Two long helices, joined by a loop, make up the starting design, an 89-residue minibinder. It lies along a four-helix bundle protein from bacteria, and both of its helices touch the target. No binding has been measured for anything here: structures and outcomes alike are computed predictions.

Target sequence: MALVAKHFLKKGDSSDLVDRMAKNVLQLAELLVLDVKQGASSKDIQRRLSSMTGAMIQLEGYLESPKRERRIT
Starting design: MSIKERILRRFRKLARAWMRAQRRFRIVVRRKNGGGDDDDYEEEDVYDDVDEDESAATTIPVILAMILKIAMRLMRLVIKIIRFSRNNR

Backbone model:
Amino acid sequence: MALVAKHFLKKGDSSDLVDRMAKNVLQLAELLVLDVKQGASSKDIQRRLSSMTGAMIQLEGYLESPKRERRIT
Amino acid sequence: MSIKERILRRFRKLARAWMRAQRRFRIVVRRKNGGGDDDDYEEEDVYDDVDEDESAATTIPVILAMILKIAMRLMRLVIKIIRFSRNNR
């Protein structure tokens, strides 16, 4: 089952989600380091950078946006 | 300011440096593919927290070294985030 968390405004799972997002960033960073050390192609490195950038943006947005859903629309 | 807020602030700072380095990598790779026109700019945004020299940051190996440096700092910070999340501290 995929992460079908559309809008979990109910707190309670934020710490678990933060942990998973942080581990994802850490794993991608480790893979990037390995790729660079092994002389991966620019194409492979760009792919890693894009994946890692997306994971970082996701983590950053979640860490900041516990108050984001407070904006009732 | 709490320890958690301080960690988040540092994370944002590293994320900005990361995105800058990624953008530069893309530019240099694109230039090698024959883009031709280099948008000359001096990287003088040398922050005291991240002491990097951009004087030779126009080649792929140099940019990769900078990216690696940021990635290693980010990994250490993310490990702290995970530990605080687990240890309830």

In the modelled complex, the binder's first helix lays L8, F11, W18, M19, Q22, F25 and V29 against a stretch of the target running from S42 to L63. R12 adds salt bridges to the target's E60 and E64. The second helix sets L64, I67, L68, L74, M75, V78, I79 and I82 mostly against the target's A22 to V36, with R86 paired to D19 near its end. The interface is thus largely greasy, with charges towards one end. Each round below changes the incumbent, the best design so far, and asks what the prediction does.

Round 1. Rate F25I, on the binder's first helix: helps, hurts, or neutral?

Result: Hurts, by a large predicted margin; the starting design stays the incumbent. F25 rests on the target's S42, I45, Q46 and L49. With I25 the model can no longer place the binder with confidence. Isoleucine is greasy too, but smaller and without a ring, so it probably fills this patch less well.

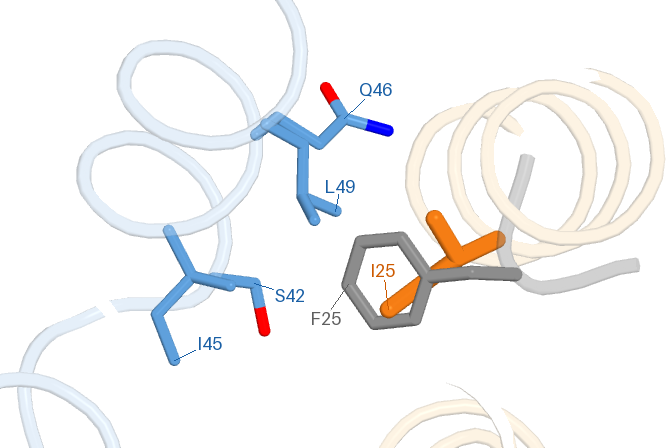
F25I with the target's S42, I45, Q46 and L49; the old side chain is gray, the new one orange and the target's residues blue. In every panel, a dashed line is a polar contact in that particular model; only those that persist from model to model count as bonds in the text.

Round 2. Is V78M, on the second helix, likely to make the binder stickier toward the target?

Result: Yes, likely stickier, and V78M is carried forward. V78 touches the target's A22 and V25. M78 keeps both and adds L26 and L59. The longer side chain plausibly covers more of this greasy surface.

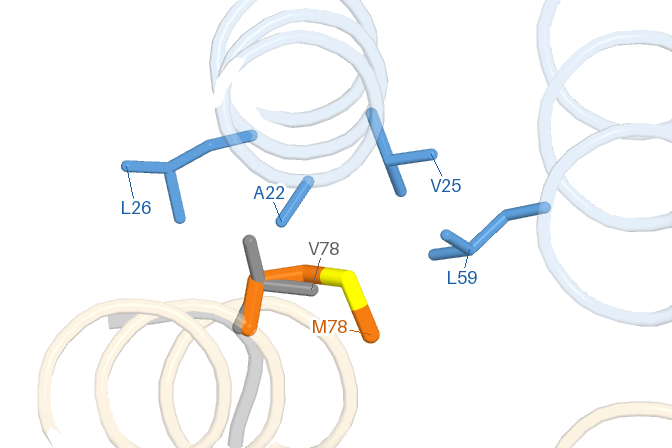
V78M beside the target's A22, V25, L26 and L59.

Round 3. What does I82R, one helical turn further along, do to the binder's affinity for the target?

Result: Lowers it, by a large predicted margin, so I82 stays. I82 sits against the target's D19, A22 and K23, while the R82 version has no trustworthy placement. An arginine could pair with D19 or be repelled by K23; the contacts don't settle why this one fails.

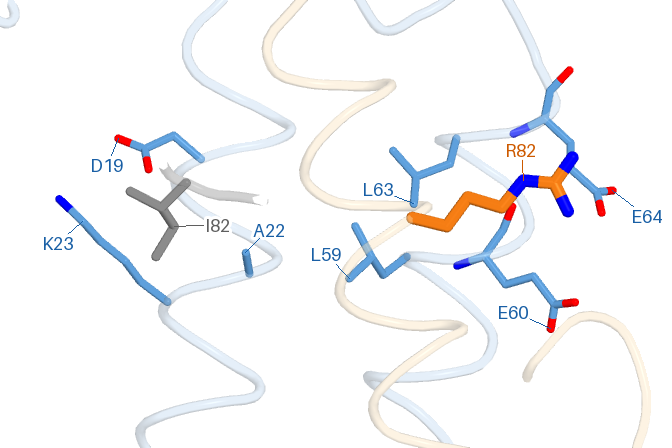
I82R laid onto the earlier design's pose, near the target's D19, A22, K23, L59, E60, L63 and E64.

Round 4. Rate R86H, near the end of the second helix: helps, hurts, or neutral?

Result: Hurts, and the predicted drop is large; R86 is kept. R86 forms a salt bridge with the target's D19, although it also sits near the like-charged K23. H86 holds no lasting contact with the target, and Q22 elsewhere loses its hydrogen bond to T53. Histidine is usually mostly uncharged at neutral pH, so the lost charge pairing is a likely cause.

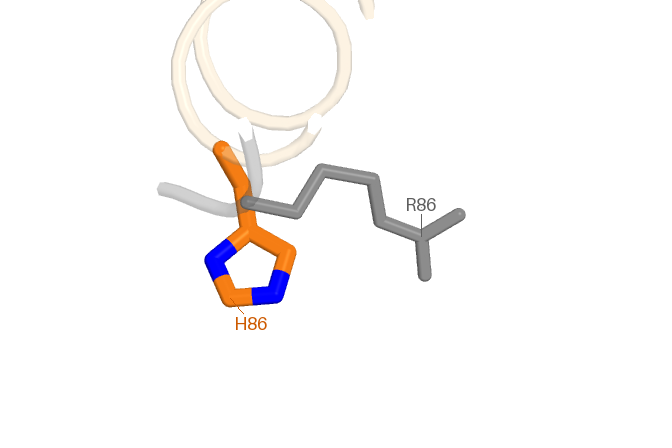
R86H, with the old binder laid onto the new pose; no target residue is close enough to be drawn.

Round 5. Are L8F, A15H, L68R and M78R together likely to make the binder stickier toward the target?

Result: No, likely far less sticky; the incumbent is unchanged. L8 touches the target's L63, L68 covers V33 and V36, and M78 spans A22, V25, L26 and L59, while A15 only grazes M56. With all four changed, no dependable placement remains. Two arginines replacing greasy side chains on greasy patches may be part of the trouble, but the round can't separate the four.

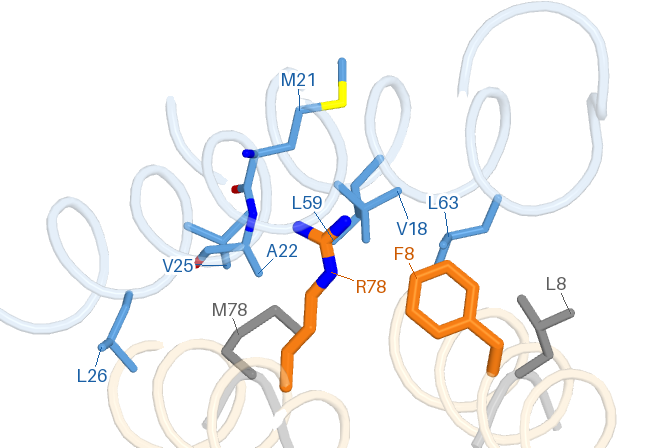
M78R and L8F laid onto the earlier design's pose, with the target's V18, M21, A22, V25, L26, L59 and L63.

Round 6. What do R26L, V29A, M78K and R86H, made together, do to the binder's affinity for the target?

Result: They lower it, by a large predicted margin, and none is kept. R26 has only a slight touch on the target's Q46, and V29 rests on S42. M78 covers its four greasy neighbors and R86 pairs with D19. The combined variant has no reliable pose. R86H already fails alone, so this round says little about the other three.

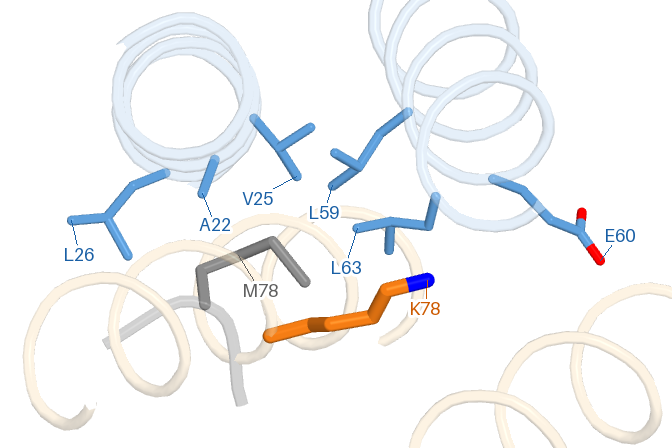
M78K laid onto the earlier design's pose, near the target's A22, V25, L26, L59, E60 and L63.

Round 7. Rate F11Q, L68M, I82V and S85R as a set: helps, hurts, or neutral?

Result: Hurts, with a large predicted loss; the incumbent holds. F11 lies on the target's M56, L59 and E60, L68 on V33 and V36, and I82 on D19, A22 and K23. S85 just brushes V18 and D19. None of these contacts survives in a pose the model trusts. Swapping the F11 ring for a polar glutamine is a plausible contributor, though not an isolated one.

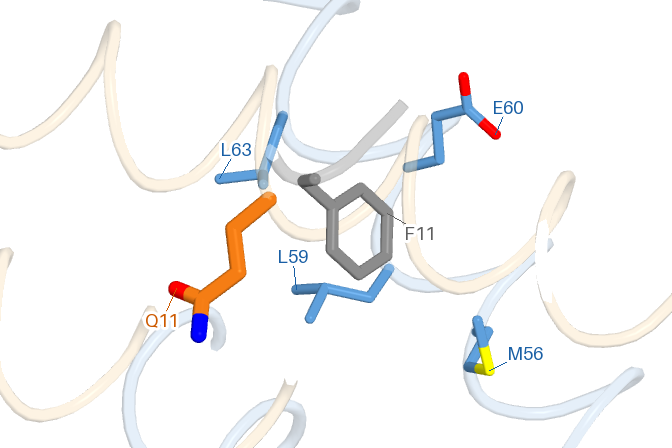
F11Q laid onto the earlier design's pose, with the target's M56, L59, E60 and L63.

Round 8. Are F11T, R12K, A15M and I67F likely to make the binder stickier toward the target?

Result: No, likely much less sticky, and the incumbent remains. F67 still rests on the target's L49, as I67 did. But T11, K12 and M15 hold no lasting contact, and R12's salt bridge with E64 is gone. The binder shifts, and W18 and M19 lose their touches on M56 and I57. Small, polar T11 may give the helix too little to rest on, but the mutations came together.

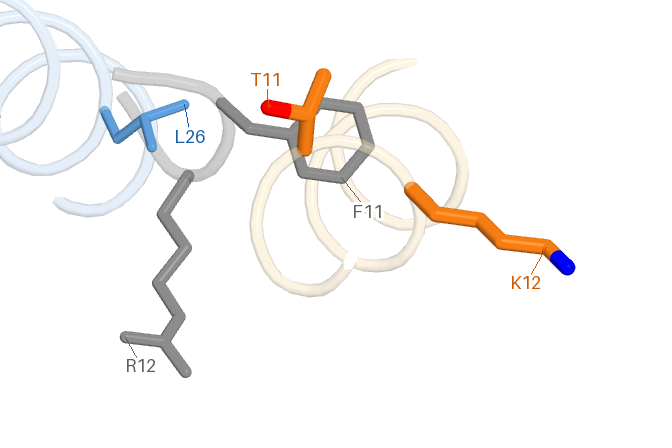
F11T and R12K, with the old binder laid onto the new pose and the target's L26 drawn.

Round 9. What do F11V, Q22Y, L64M and R86K do, together, to the binder's affinity for the target?

Result: They lower it, again by a large predicted margin; all four are dropped. F11 gives up the target's M56, L59 and E60. Q22 gives up L49 and its hydrogen bond to T53, L64 gives up V36 and I45, and R86 gives up D19. The binder adopts a different pose in which none of the new residues stays in contact. K86 keeps the positive charge, so charge alone can't explain the loss.

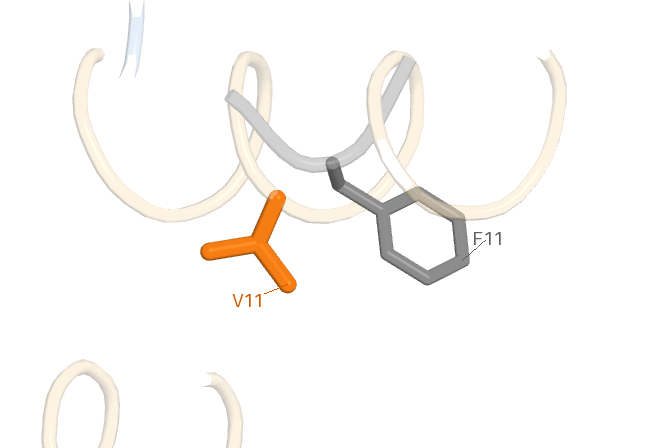
F11V, with the old binder laid onto the new pose; no target residue is close enough to be drawn.

Round 10. Rate M19L, F25L, I79T and I82T together: helps, hurts, or neutral?

Result: Hurts, by a large predicted margin, leaving the incumbent in place. M19 touches the target's T53 and I57, F25 its S42 to L49 patch, I79 L26, and I82 D19, A22 and K23. The model finds no convincing placement for the variant. Losing the ring at 25 is a likely factor, since F25I fails alone.

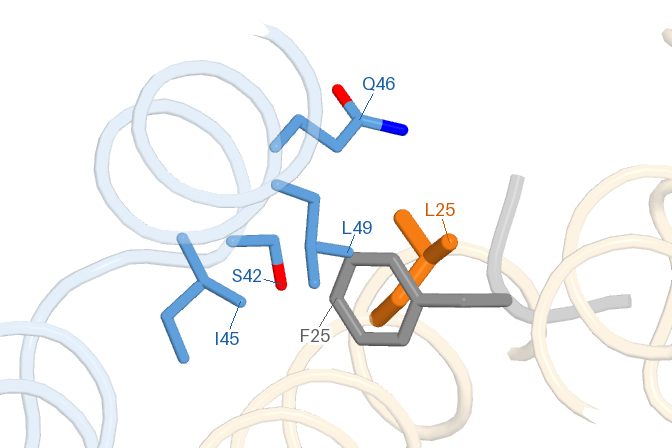
F25L laid onto the earlier design's pose, with the target's S42, I45, Q46 and L49.

Round 11. Are M19R and R26N, both on the first helix, likely to make the binder stickier toward the target?

Result: Yes, likely stickier; both join V78M in the new incumbent. R19 gives up M19's contacts with the target's T53 and I57 and holds nothing lasting in their place. N26 turns a slight touch on Q46 into a hydrogen bond, and V29 now reaches Q46 as well. The gain probably comes from the polar match at 26, though the two mutations weren't tried apart.

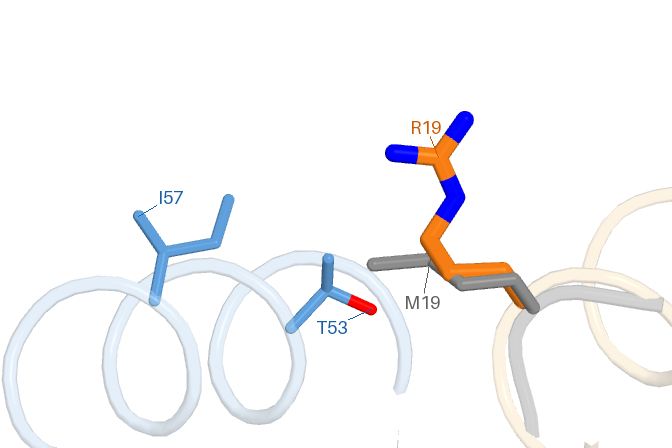
M19R near the target's T53 and I57.

Round 12. What does L8D, near the start of the first helix, do to the binder's affinity for the target?

Result: Lowers it, and the predicted fall is large; L8 stays. L8 rests on the target's L63 and E64. With D8 the pose is no longer dependable. An acidic side chain beside E64 likely meets repulsion, and it gives L63 no greasy partner.

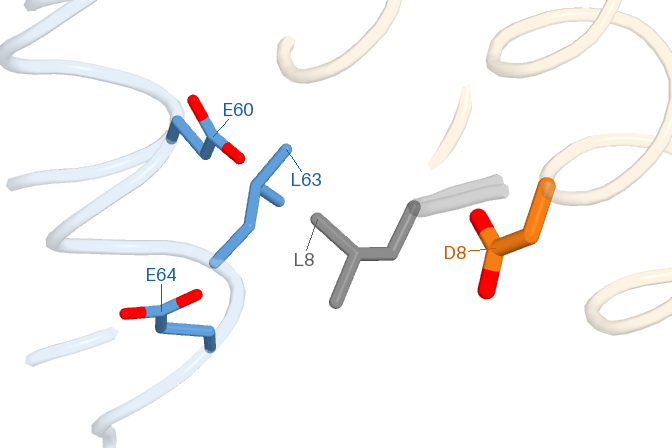
L8D laid onto the earlier design's pose, with the target's E60, L63 and E64.

Round 13. Rate F11L, I67L, L68I and M78E as a group: helps, hurts, or neutral?

Result: Hurts, by a large predicted margin; nothing is carried forward. F11 covers the target's M56, L59, E60 and L63, I67 meets L49, L68 meets V33 and V36, and M78 meets A22, V25, L26 and L59. The variant has no believable pose. Three of the swaps stay greasy, so the charged E78 is the likeliest suspect, though unproven.

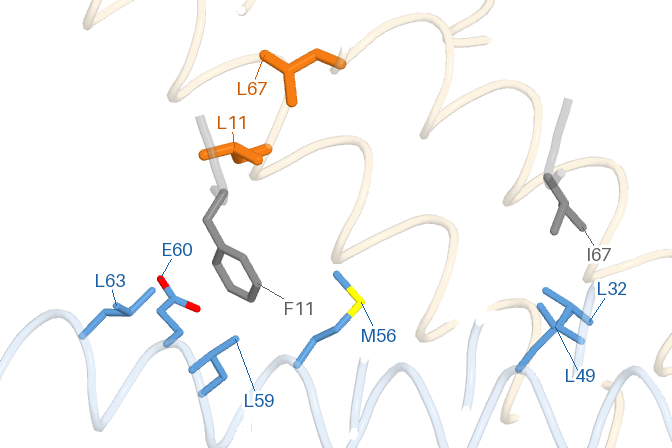
F11L and I67L laid onto the earlier design's pose, near the target's L32, L49, M56, L59, E60 and L63.

Round 14. Are W18F, F25Y, I82R and S85I together likely to make the binder stickier toward the target?

Result: Yes, likely stickier, and all four enter the incumbent. F18 keeps the target's L32, L49, M52 and M56 but loses W18's hydrogen bond to T53. Y25 keeps every contact of F25. R82 adds a salt bridge with D19 to its contacts with A22 and K23, and I85 trades a hydrogen bond to the backbone of S15 for contact with S15, V18 and D19. The new salt bridge may help, but I82R failed alone, so its value seems to depend on its company.

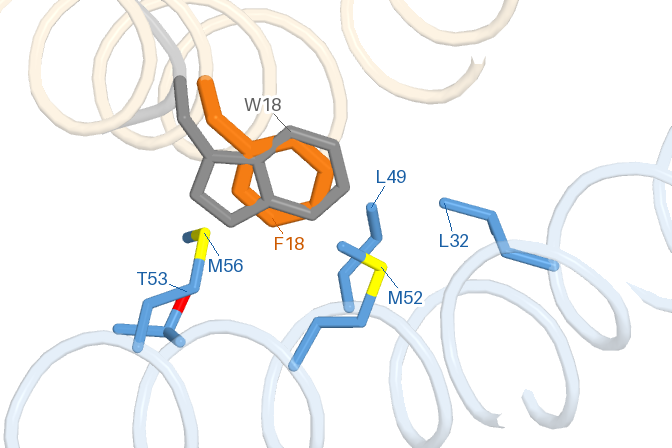
W18F among the target's L32, L49, M52, T53 and M56.

Round 15. What do Q22R and M75E do, together, to the binder's affinity for the target?

Result: They lower it, by a large predicted margin, so Q22 and M75 remain. Q22 touches the target's L49 and hydrogen-bonds to T53; M75 covers L26, A29 and E30. In the variant the binder sits differently, and neither new residue keeps a lasting contact. E75 would bring a negative charge towards E30, a plausible source of repulsion.

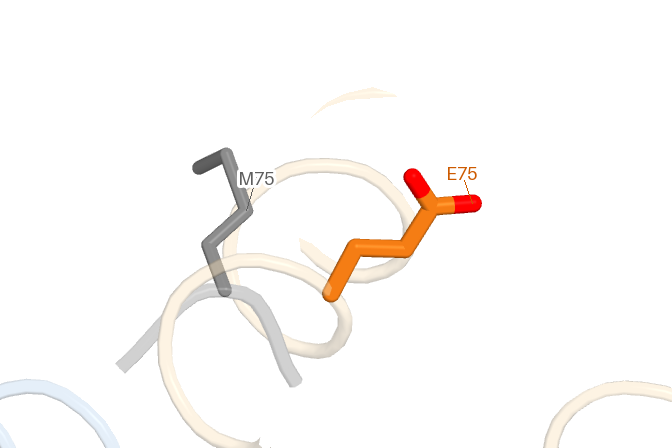
M75E, with the old binder laid onto the new pose; no target residue is close enough to be drawn.

Round 16. Rate F11L and L68F, one on each helix: helps, hurts, or neutral?

Result: Neutral, as predicted; the incumbent is kept. L11 holds the target's L59 and E60 but lets go of M56 and L63. F68 keeps V33 and V36 and adds K37. The smaller side chain at 11 and the larger one at 68 may roughly offset each other.

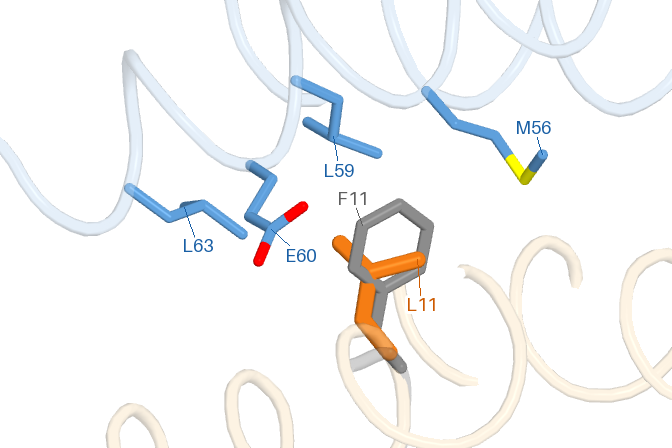
F11L with the target's M56, L59, E60 and L63.

Round 17. Are Q22S and R82I likely to make the binder stickier toward the target?

Result: No, likely far less sticky; Q22 and R82 stay. S22 drops the target's L49 and T53, while I82 drops D19, A22 and K23, and the salt bridge with D19 goes too. The pose shifts, costing F11 its touch on L63, R12 its salt bridge with E60 and L68 its contact with V33. Serine is shorter than glutamine and may not reach, but the two effects can't be separated.

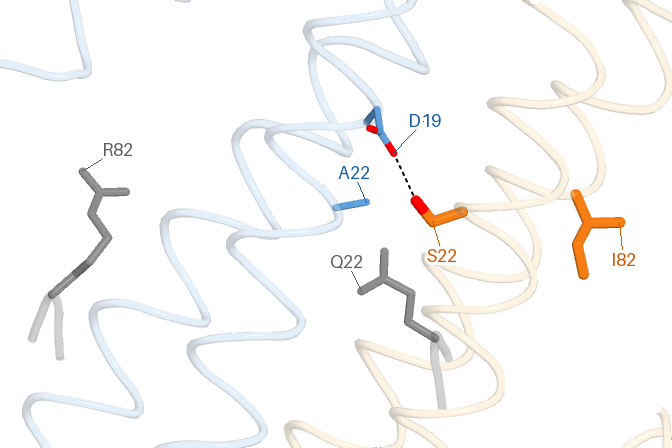
R82I and Q22S, with the old binder laid onto the new pose and the target's D19 and A22 drawn.

Round 18. What does K4R, at the start of the first helix, do to the binder's affinity for the target?

Result: Nothing meaningful; predicted affinity holds steady, and K4 is kept. K4 only skims the target's P66. R4 rests on it more fully and hydrogen-bonds to the backbone of L63. These added contacts at the edge of the interface apparently count for little.

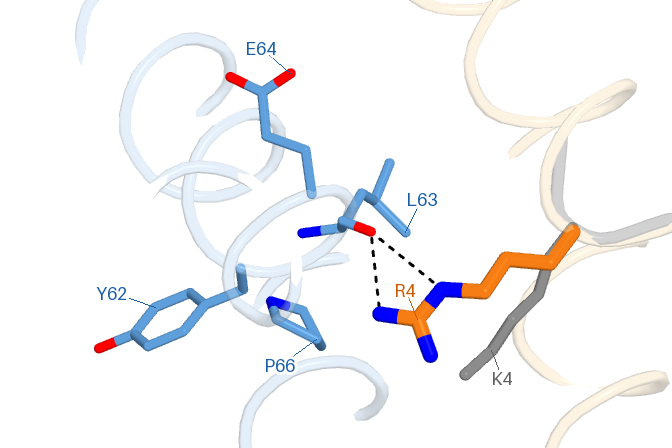
K4R near the target's Y62, L63, E64 and P66.

The best design overall is therefore the incumbent from round 14, carrying V78M, M19R, R26N, W18F, F25Y, I82R and S85I. It is predicted to be far better than the start.

Final design: MSIKERILRRFRKLARAFRRAQRRYNIVVRRKNGGGDDDDYEEEDVYDDVDEDESAATTIPVILAMILKIAMRLMRLMIKIRRFIRNNR

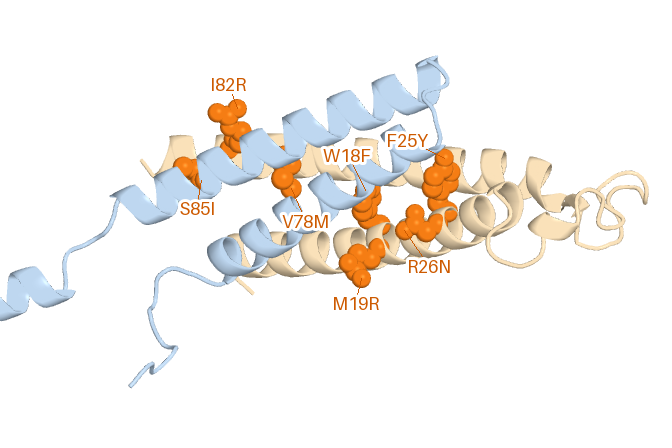
The whole final complex, with the target in pale blue, the binder in pale orange and the side chains that differ from the start as orange spheres.

What does this target want from a binder? The predictions favor a greasy core across both helices. Position 25 wants an aromatic ring: phenylalanine and tyrosine both serve, isoleucine fails alone, and leucine fails in company. Position 8 wants a greasy side chain, never an acid beside E64. Position 78 suits methionine better than valine, and every variant with a charge there fails, though always alongside other changes. At 11, phenylalanine is the safe choice; leucine is tolerated when L68F comes with it. At 18, phenylalanine can stand in for tryptophan within a winning set.

Polar and charged residues do best where the target offers a partner. Asparagine at 26 meets Q46, glutamine at 22 meets T53, and arginine at 86 pairs with D19. Every variant that replaces Q22 or R86 loses badly, although only R86H was tested alone. Arginine at 82 can also pair with D19, but it is favored only in the set with W18F, F25Y and S85I. Avoid trading greasy contacts for charge in the middle of the interface, and treat lessons from combined mutations as leads to test one at a time.